The target is a bacterial protein containing a molybdenum cofactor oxidoreductase dimerisation domain, and the sequence here may cover only that domain.

Target sequence: MHIATAWQVKSLITQPESSLEFSTGTPINVRGHAWAGENQIDKVMVSTDFGLQWQETRLIPPSNRYAWFHWEIELTLVNKGYYEIWARASDNTGAAQPFSQPWNPKGYLGNIIHRVPISIVT

The site comprises the target's strand residues Y82, E84, W86 and R115, along with loop residues D49, F50, L52, Q53 and F99 to P102. The binder is a nanobody, with variable loops CDR1, CDR2 and CDR3.

Starting nanobody: QVQLVESGGGLVQAGGSLRLSCAASGSSSEYPLEGWYRQAPGKQRELVAAIINGRTTIYADSVKGRFTLSRDNAKNTVYLQMNSLKPEDTAVYYCNVIDSDPYWGQGTQVTVSS

In silico complex, binder last:
Amino acid sequence: MHIATAWQVKSLITQPESSLEFSTGTPINVRGHAWAGENQIDKVMVSTDFGLQWQETRLIPPSNRYAWFHWEIELTLVNKGYYEIWARASDNTGAAQPFSQPWNPKGYLGNIIHRVPISIVT
Amino acid sequence: QVQLVESGGGLVQAGGSLRLSCAASGSSSEYPLEGWYRQAPGKQRELVAAIINGRTTIYADSVKGRFTLSRDNAKNTVYLQMNSLKPEDTAVYYCNVIDSDPYWGQGTQVTVSS
């Protein structure tokens, strides 16, 4: 069992909403939050191909170190199909959000990567 | 930690069938993603088929209707049944499983001759 001894790095996707449909070639504005507790966010990466390739987002630092970072990226998908937007944050210690986590006897950890399904339908 | 054992590749004539297996030896039987990618010489690796969160199965358009992905939970094994094979299906096929980290198989060659 491995339990982090400090706050764990997190990110969440706040846009788009789950299960939205888009047309091919339509720009998709992807936005979210990230937080690293007492550490500093290094980057938030986004994948639309189930982790094969990742793109770096633009970070927007908070006004104080305890508030959330905001992040954004504009994506365009040119092929029809089912996709998931995956977001993964890392911090200045090299720690990154895990893809899944084992059961934790003190409760569930809420810092796995965030995944939002979308579809490209036309 | 997940160890993957791939099997089932080989040489087959166009119109034929192959069944790929990927047995995951590890602790988890529920994965964010498990499935198959392929890479032909000189091309980018592409998704072929995957089971997402144990519930949603997706296929590349080029294989829909010909390939079927299935899972044997007792064996923690994913199968890719490939029917009506075409020469353009020739590629190295890679098993991919995502648990706490991504894991890739070493690849198995599928060659479809005319």

Residues are numbered sequentially along each chain, not by an antibody scheme. All structures and changes in binding here come from computation, not from measurement. Each step makes swaps in the baseline, the best nanobody so far. The first baseline is the starting sequence, which the model cannot place on the target with confidence.

What follows from T to K at position 56, in CDR2?

Prediction: The modelled interface improves, and this becomes the baseline. The nanobody now settles with K56 against the target's Y82. Lysine's long side chain can lie along an aromatic ring, which threonine may be too short to reach.

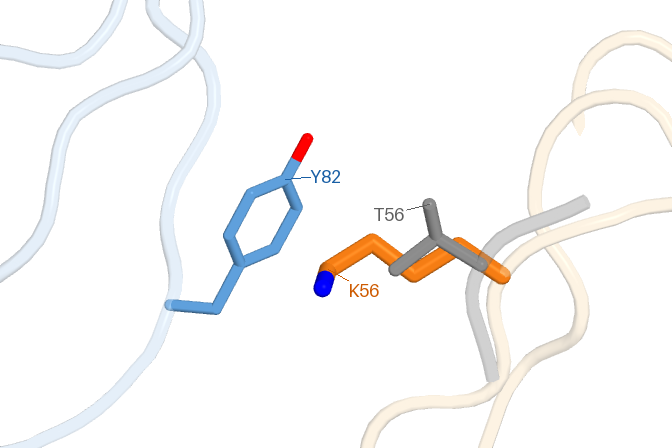
T to K at position 56 beside Y82, with the old side chain gray, the new one orange and target residues blue. Throughout, dashed lines are the polar contacts of just the one model drawn; only those that persist from model to model count as bonds in the text.

How does CDR3 respond to I to V at position 98 with S to G at position 100?

Prediction: Predicted binding is greatly reduced, and the baseline stands. I98 had packed against the target's W86 and F99, while the backbone at position 100 hydrogen-bonded to the target's S100. Now no reliable placement emerges. Less hydrophobic bulk or a looser loop could be responsible.

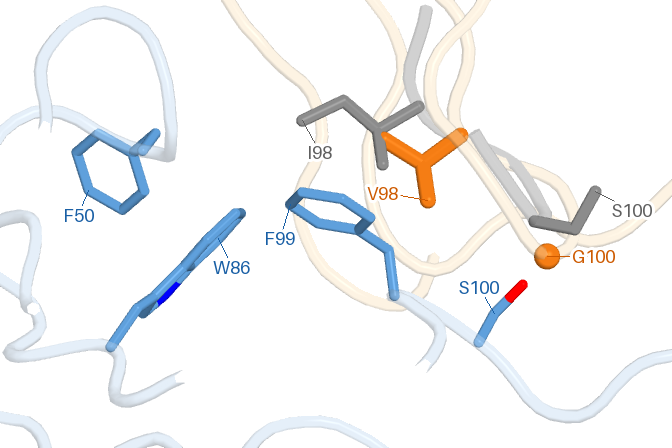
I to V at position 98 and S to G at position 100, with target F50, W86, F99 and S100.

What about P to I at position 32, in CDR1?

Prediction: Predicted binding is improved, so I32 is carried forward. Proline rested on the target's S100, whereas isoleucine reaches its F99 and R115. An aromatic ring is probably a better partner for a nonpolar side chain than a small polar serine.

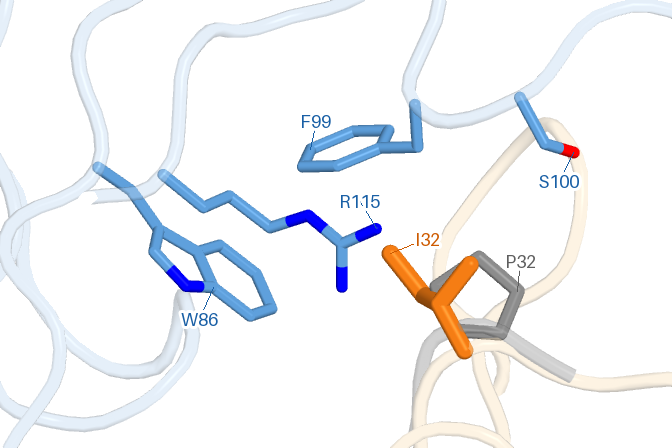
P to I at position 32, with target W86, F99, S100 and R115.

How does I to L at position 32 fare alongside I to F at position 58, in CDR2?

Prediction: The modelled interface deteriorates, and neither swap is kept. L32 adds the target's W86 to its partners, and the nanobody's Y37 gains a hydrogen bond to the backbone of target F50. However, I58 touched both F50 and Y82, while F58 keeps only Y82. That loss may outweigh the gains, though the swaps are not tested separately.

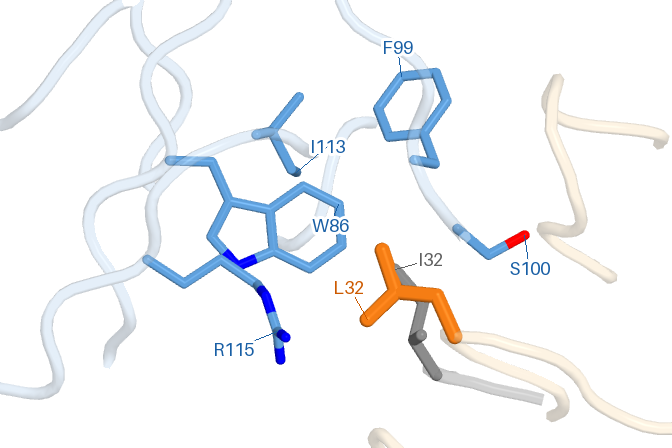
I to L at position 32, with target W86, F99, S100, I113 and R115.

What comes of I to L at position 52, in CDR2, with D to N at position 99, in CDR3?

Prediction: The pair improves the modelled interface and joins the baseline. Isoleucine met only the target's F50, but leucine, branching farther out, meets Y82 too. Position 99 sheds a negative charge and retains its backbone hydrogen bond to target S100. Either swap could contribute.

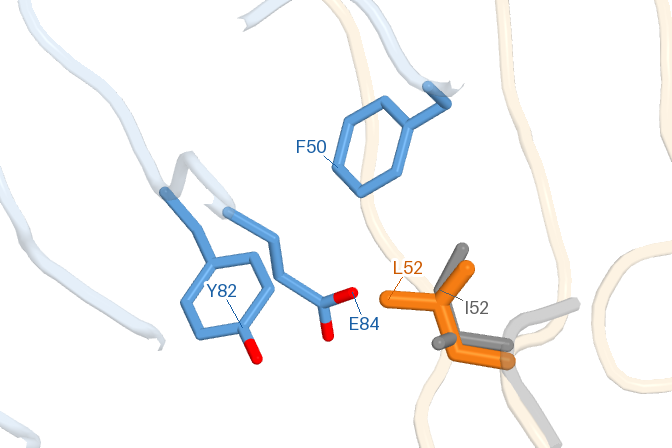
I to L at position 52, with target F50, Y82 and E84.

Suppose L to M at position 52 accompanies N to D at position 99?

Prediction: Predicted binding is reduced, leaving L52 and N99 in place. Methionine holds the target's F50 but loses Y82. D99 adds a bond between its backbone and that of target S100, yet the pair still falls short. This fits a benefit from touching both rings, from a neutral position 99, or both.

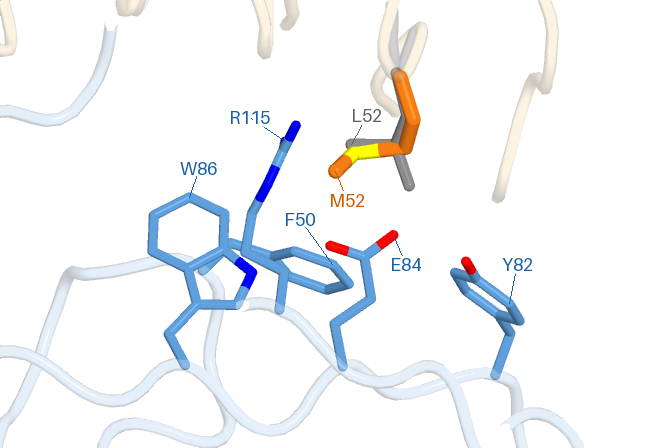
L to M at position 52, with target F50, Y82, E84, W86 and R115.

What does K to E at position 56 do?

Prediction: The modelled interface deteriorates sharply, and lysine stays. K56 lay against the target's Y82, but glutamate finds no lasting partner. Its shorter, negatively charged side chain is probably ill suited to an aromatic face.

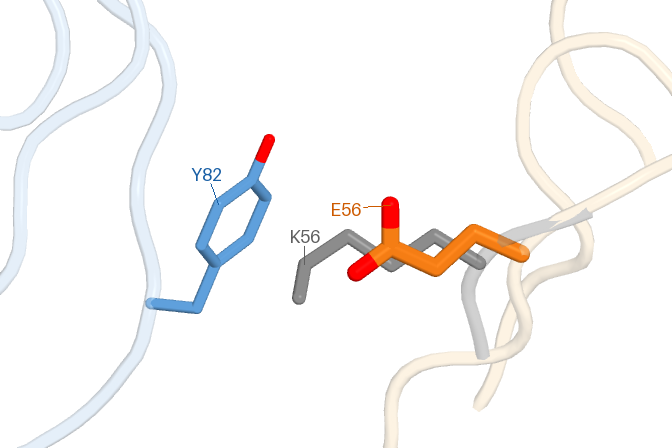
K to E at position 56, beside target Y82.

And L to F at position 52?

Prediction: Predicted binding is greatly reduced, so the swap is dropped. Leucine fitted against the target's F50 and Y82, while the phenylalanine version cannot be placed confidently. A rigid ring may be too bulky for this space.

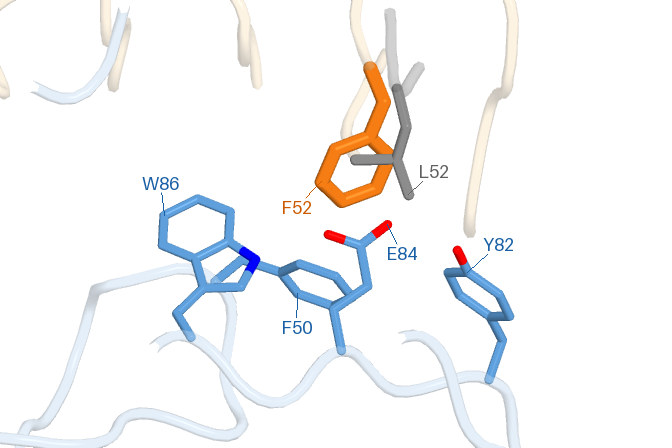
L to F at position 52, with target F50, Y82, E84 and W86.

What happens in CDR3 with N to G at position 99 and D to G at position 101?

Prediction: There is a large deterioration in the modelled interface, and the baseline holds. The backbone of N99 had bonded to target S100, and D101 had only grazed target F99. With two glycines, the model finds no dependable arrangement, perhaps because the loop is too flexible.

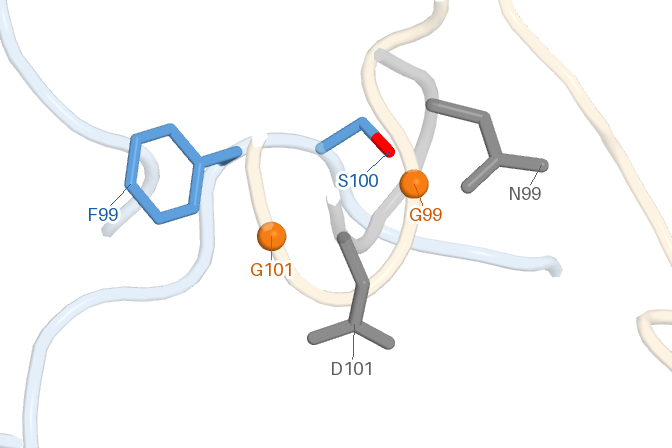
N to G at position 99 and D to G at position 101, with target F99 and S100.

How does I to M at position 58 compare?

Prediction: Predicted binding is reduced, and I58 remains. Both side chains pack against the target's F50 and Y82, so the contacts do not explain the difference. Isoleucine's stiffer, branched shape may fit more snugly.

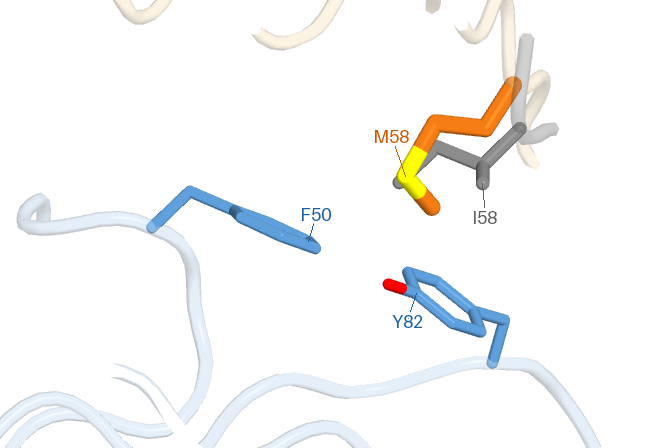
I to M at position 58, with target F50 and Y82.

What results from N to D at position 53, in CDR2, with S to Y at position 100?

Prediction: The modelled interface improves, and both swaps enter the baseline. At position 53, a hydrogen bond to the target's R115 becomes a salt bridge, although the new charge sits near the like-charged E84. Y100 preserves the backbone hydrogen bond and adds packing along target S100, Q101 and P102. The nanobody's I32 loses touch with R115. Both swaps offer plausible gains, and their shares are unknown.

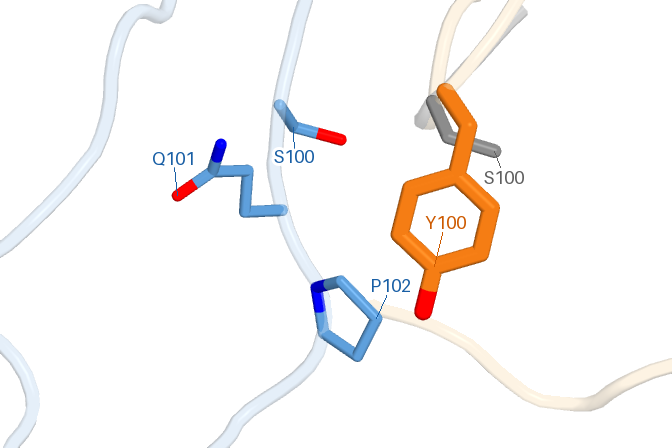
S to Y at position 100, with target S100, Q101 and P102.

What is the effect of I to R at position 58 with Y to F at position 100?

Prediction: Predicted binding is reduced by a wide margin, and both are discarded. The nanobody shifts on the target. R58 keeps target Y82 but loses F50, and K56 comes off Y82. F100 lacks tyrosine's backbone bond and only brushes target P98 to Q101. With so much moving, the missing hydroxyl cannot be singled out.

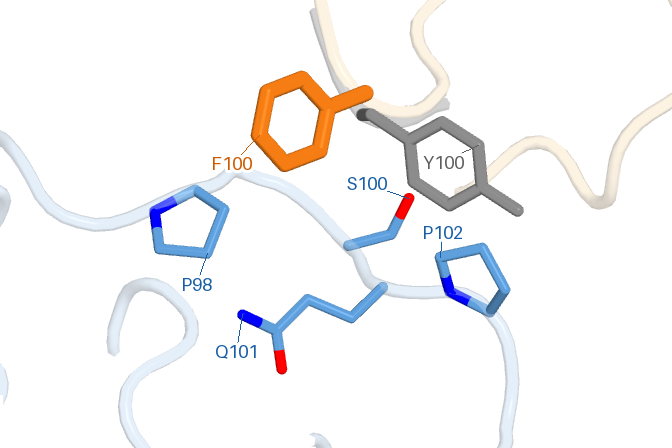
Y to F at position 100, with target P98, S100, Q101 and P102.

How do K to R at position 56 and Y to M at position 100 work together?

Prediction: The modelled interface deteriorates badly, so the baseline is retained. Arginine packs on the target's Y82 as lysine did. Methionine gives up tyrosine's packing and backbone bond for a faint touch on target F99, making position 100 the likelier cause.

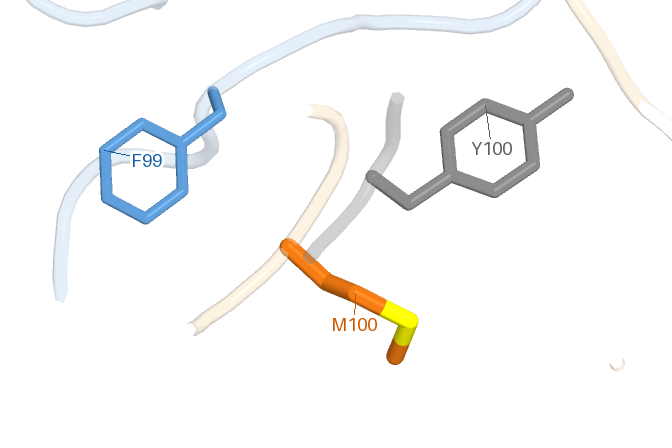
Y to M at position 100 near target F99, with the old binder overlaid on the new pose.

What about L to A at position 52 plus Y to N at position 100?

Prediction: A steep reduction in predicted binding rules this pair out. Alanine scarcely reaches the target's F50 and E84, and loses Y82. N100 keeps the backbone bond to target S100 but none of tyrosine's packing. The nanobody's I32 regains target R115, apparently too little to offset two smaller side chains.

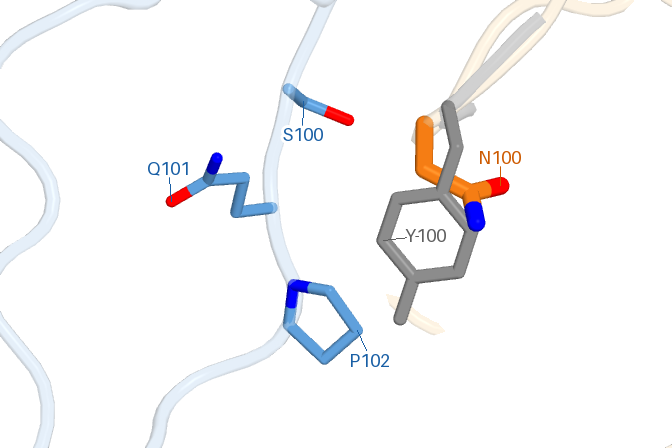
Y to N at position 100, with target S100, Q101 and P102.

What does N to G at position 99 do on its own?

Prediction: Predicted binding is greatly reduced, and N99 stays. Glycine makes the same backbone bonds to target S100, but other nanobody residues lose contacts: I32 with target F99, Y37 with the backbone of target D49, and Y100 its bond to target S100. Asparagine may therefore help hold CDR3 in a shape that seats the whole binder.

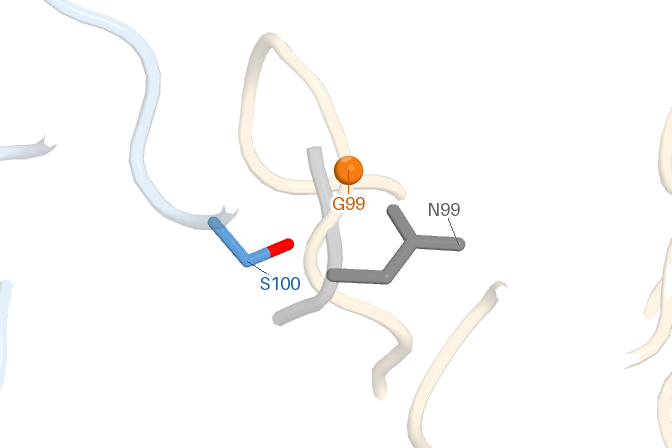
N to G at position 99, beside target S100.

What follows from D to T at position 53 with Y to L at position 100?

Prediction: The modelled interface deteriorates severely, and the baseline carries on. Threonine avoids the like charge of target E84 but trades the R115 salt bridge for a glancing contact. L100 keeps the backbone bond, yet packs only on target P102. Both losses may count.

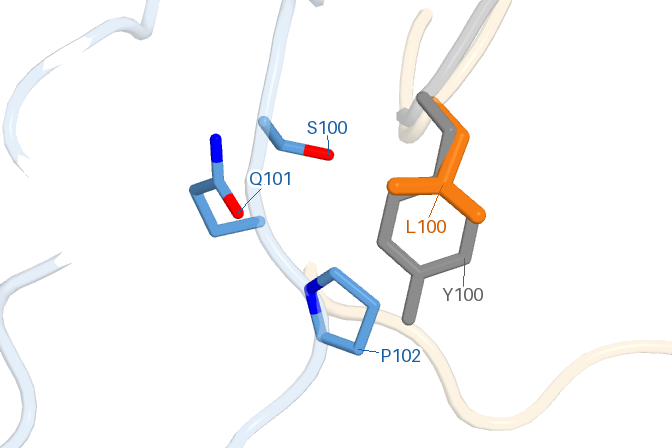
Y to L at position 100, with target S100, Q101 and P102.

How does P to D at position 102, in CDR3, turn out?

Prediction: Predicted binding is much reduced, so proline is kept. It packed against the target's F99, which aspartate hardly touches. The swap replaces a nonpolar ring with a charge and probably loosens the loop as well.

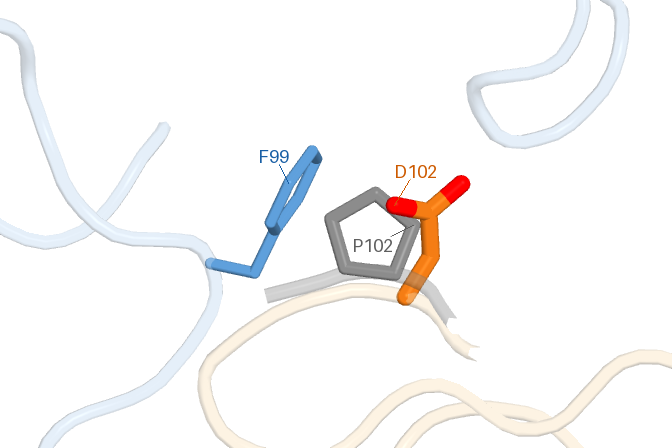
P to D at position 102, beside target F99.

What happens with N to R at position 99 and Y to P at position 100?

Prediction: The modelled interface deteriorates, and neither is adopted. R99 loses asparagine's backbone bonds and has no consistent target contact. Proline, which has no backbone NH to donate, loses tyrosine's bond and packs only on target S100. The nanobody's I32 also picks up that serine, seemingly without making up the loss.

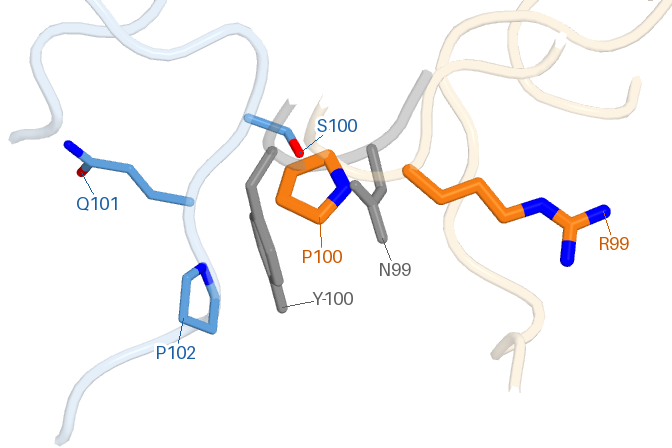
N to R at position 99 and Y to P at position 100, with target S100, Q101 and P102.

The best design overall carries I32, L52, D53, K56, N99 and Y100. Its predicted binding is greatly improved over the start, and its interface is modelled with confidence.

Final nanobody: QVQLVESGGGLVQAGGSLRLSCAASGSSSEYILEGWYRQAPGKQRELVAAILDGRKTIYADSVKGRFTLSRDNAKNTVYLQMNSLKPEDTAVYYCNVINYDPYWGQGTQVTVSS

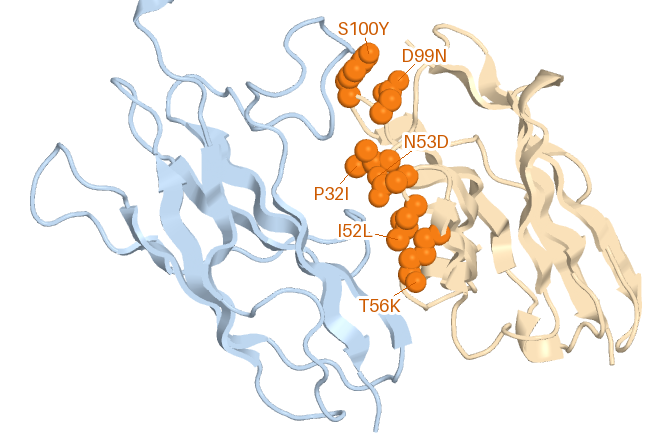
The whole final complex, with the target pale blue, the binder pale orange and side chains that differ from the start as orange spheres.

For this target, the predictions favor covering its aromatic residues with moderately sized nonpolar side chains. The binder's L52 and I58 span target F50 and Y82, with K56 also on Y82. Binder I32 and I98 meet target W86 and F99, and binder P102 adds to the cover on F99. Positions never swapped contribute too: binder L33 and L47 pack on target F50, while framework Y37, R45 and W104 surround target L52.

Elsewhere, the predictions favor aspartate at binder position 53 facing target R115, asparagine at 99 with its backbone bonded to target S100, and tyrosine at 100 along target S100 to P102, though each arrived as part of a pair. Single swaps argue against a negative charge at binder position 56 or 102, phenylalanine at 52, methionine at 58 and glycine at 99. Every design that replaces Y100 also fares worse, always with a second swap alongside.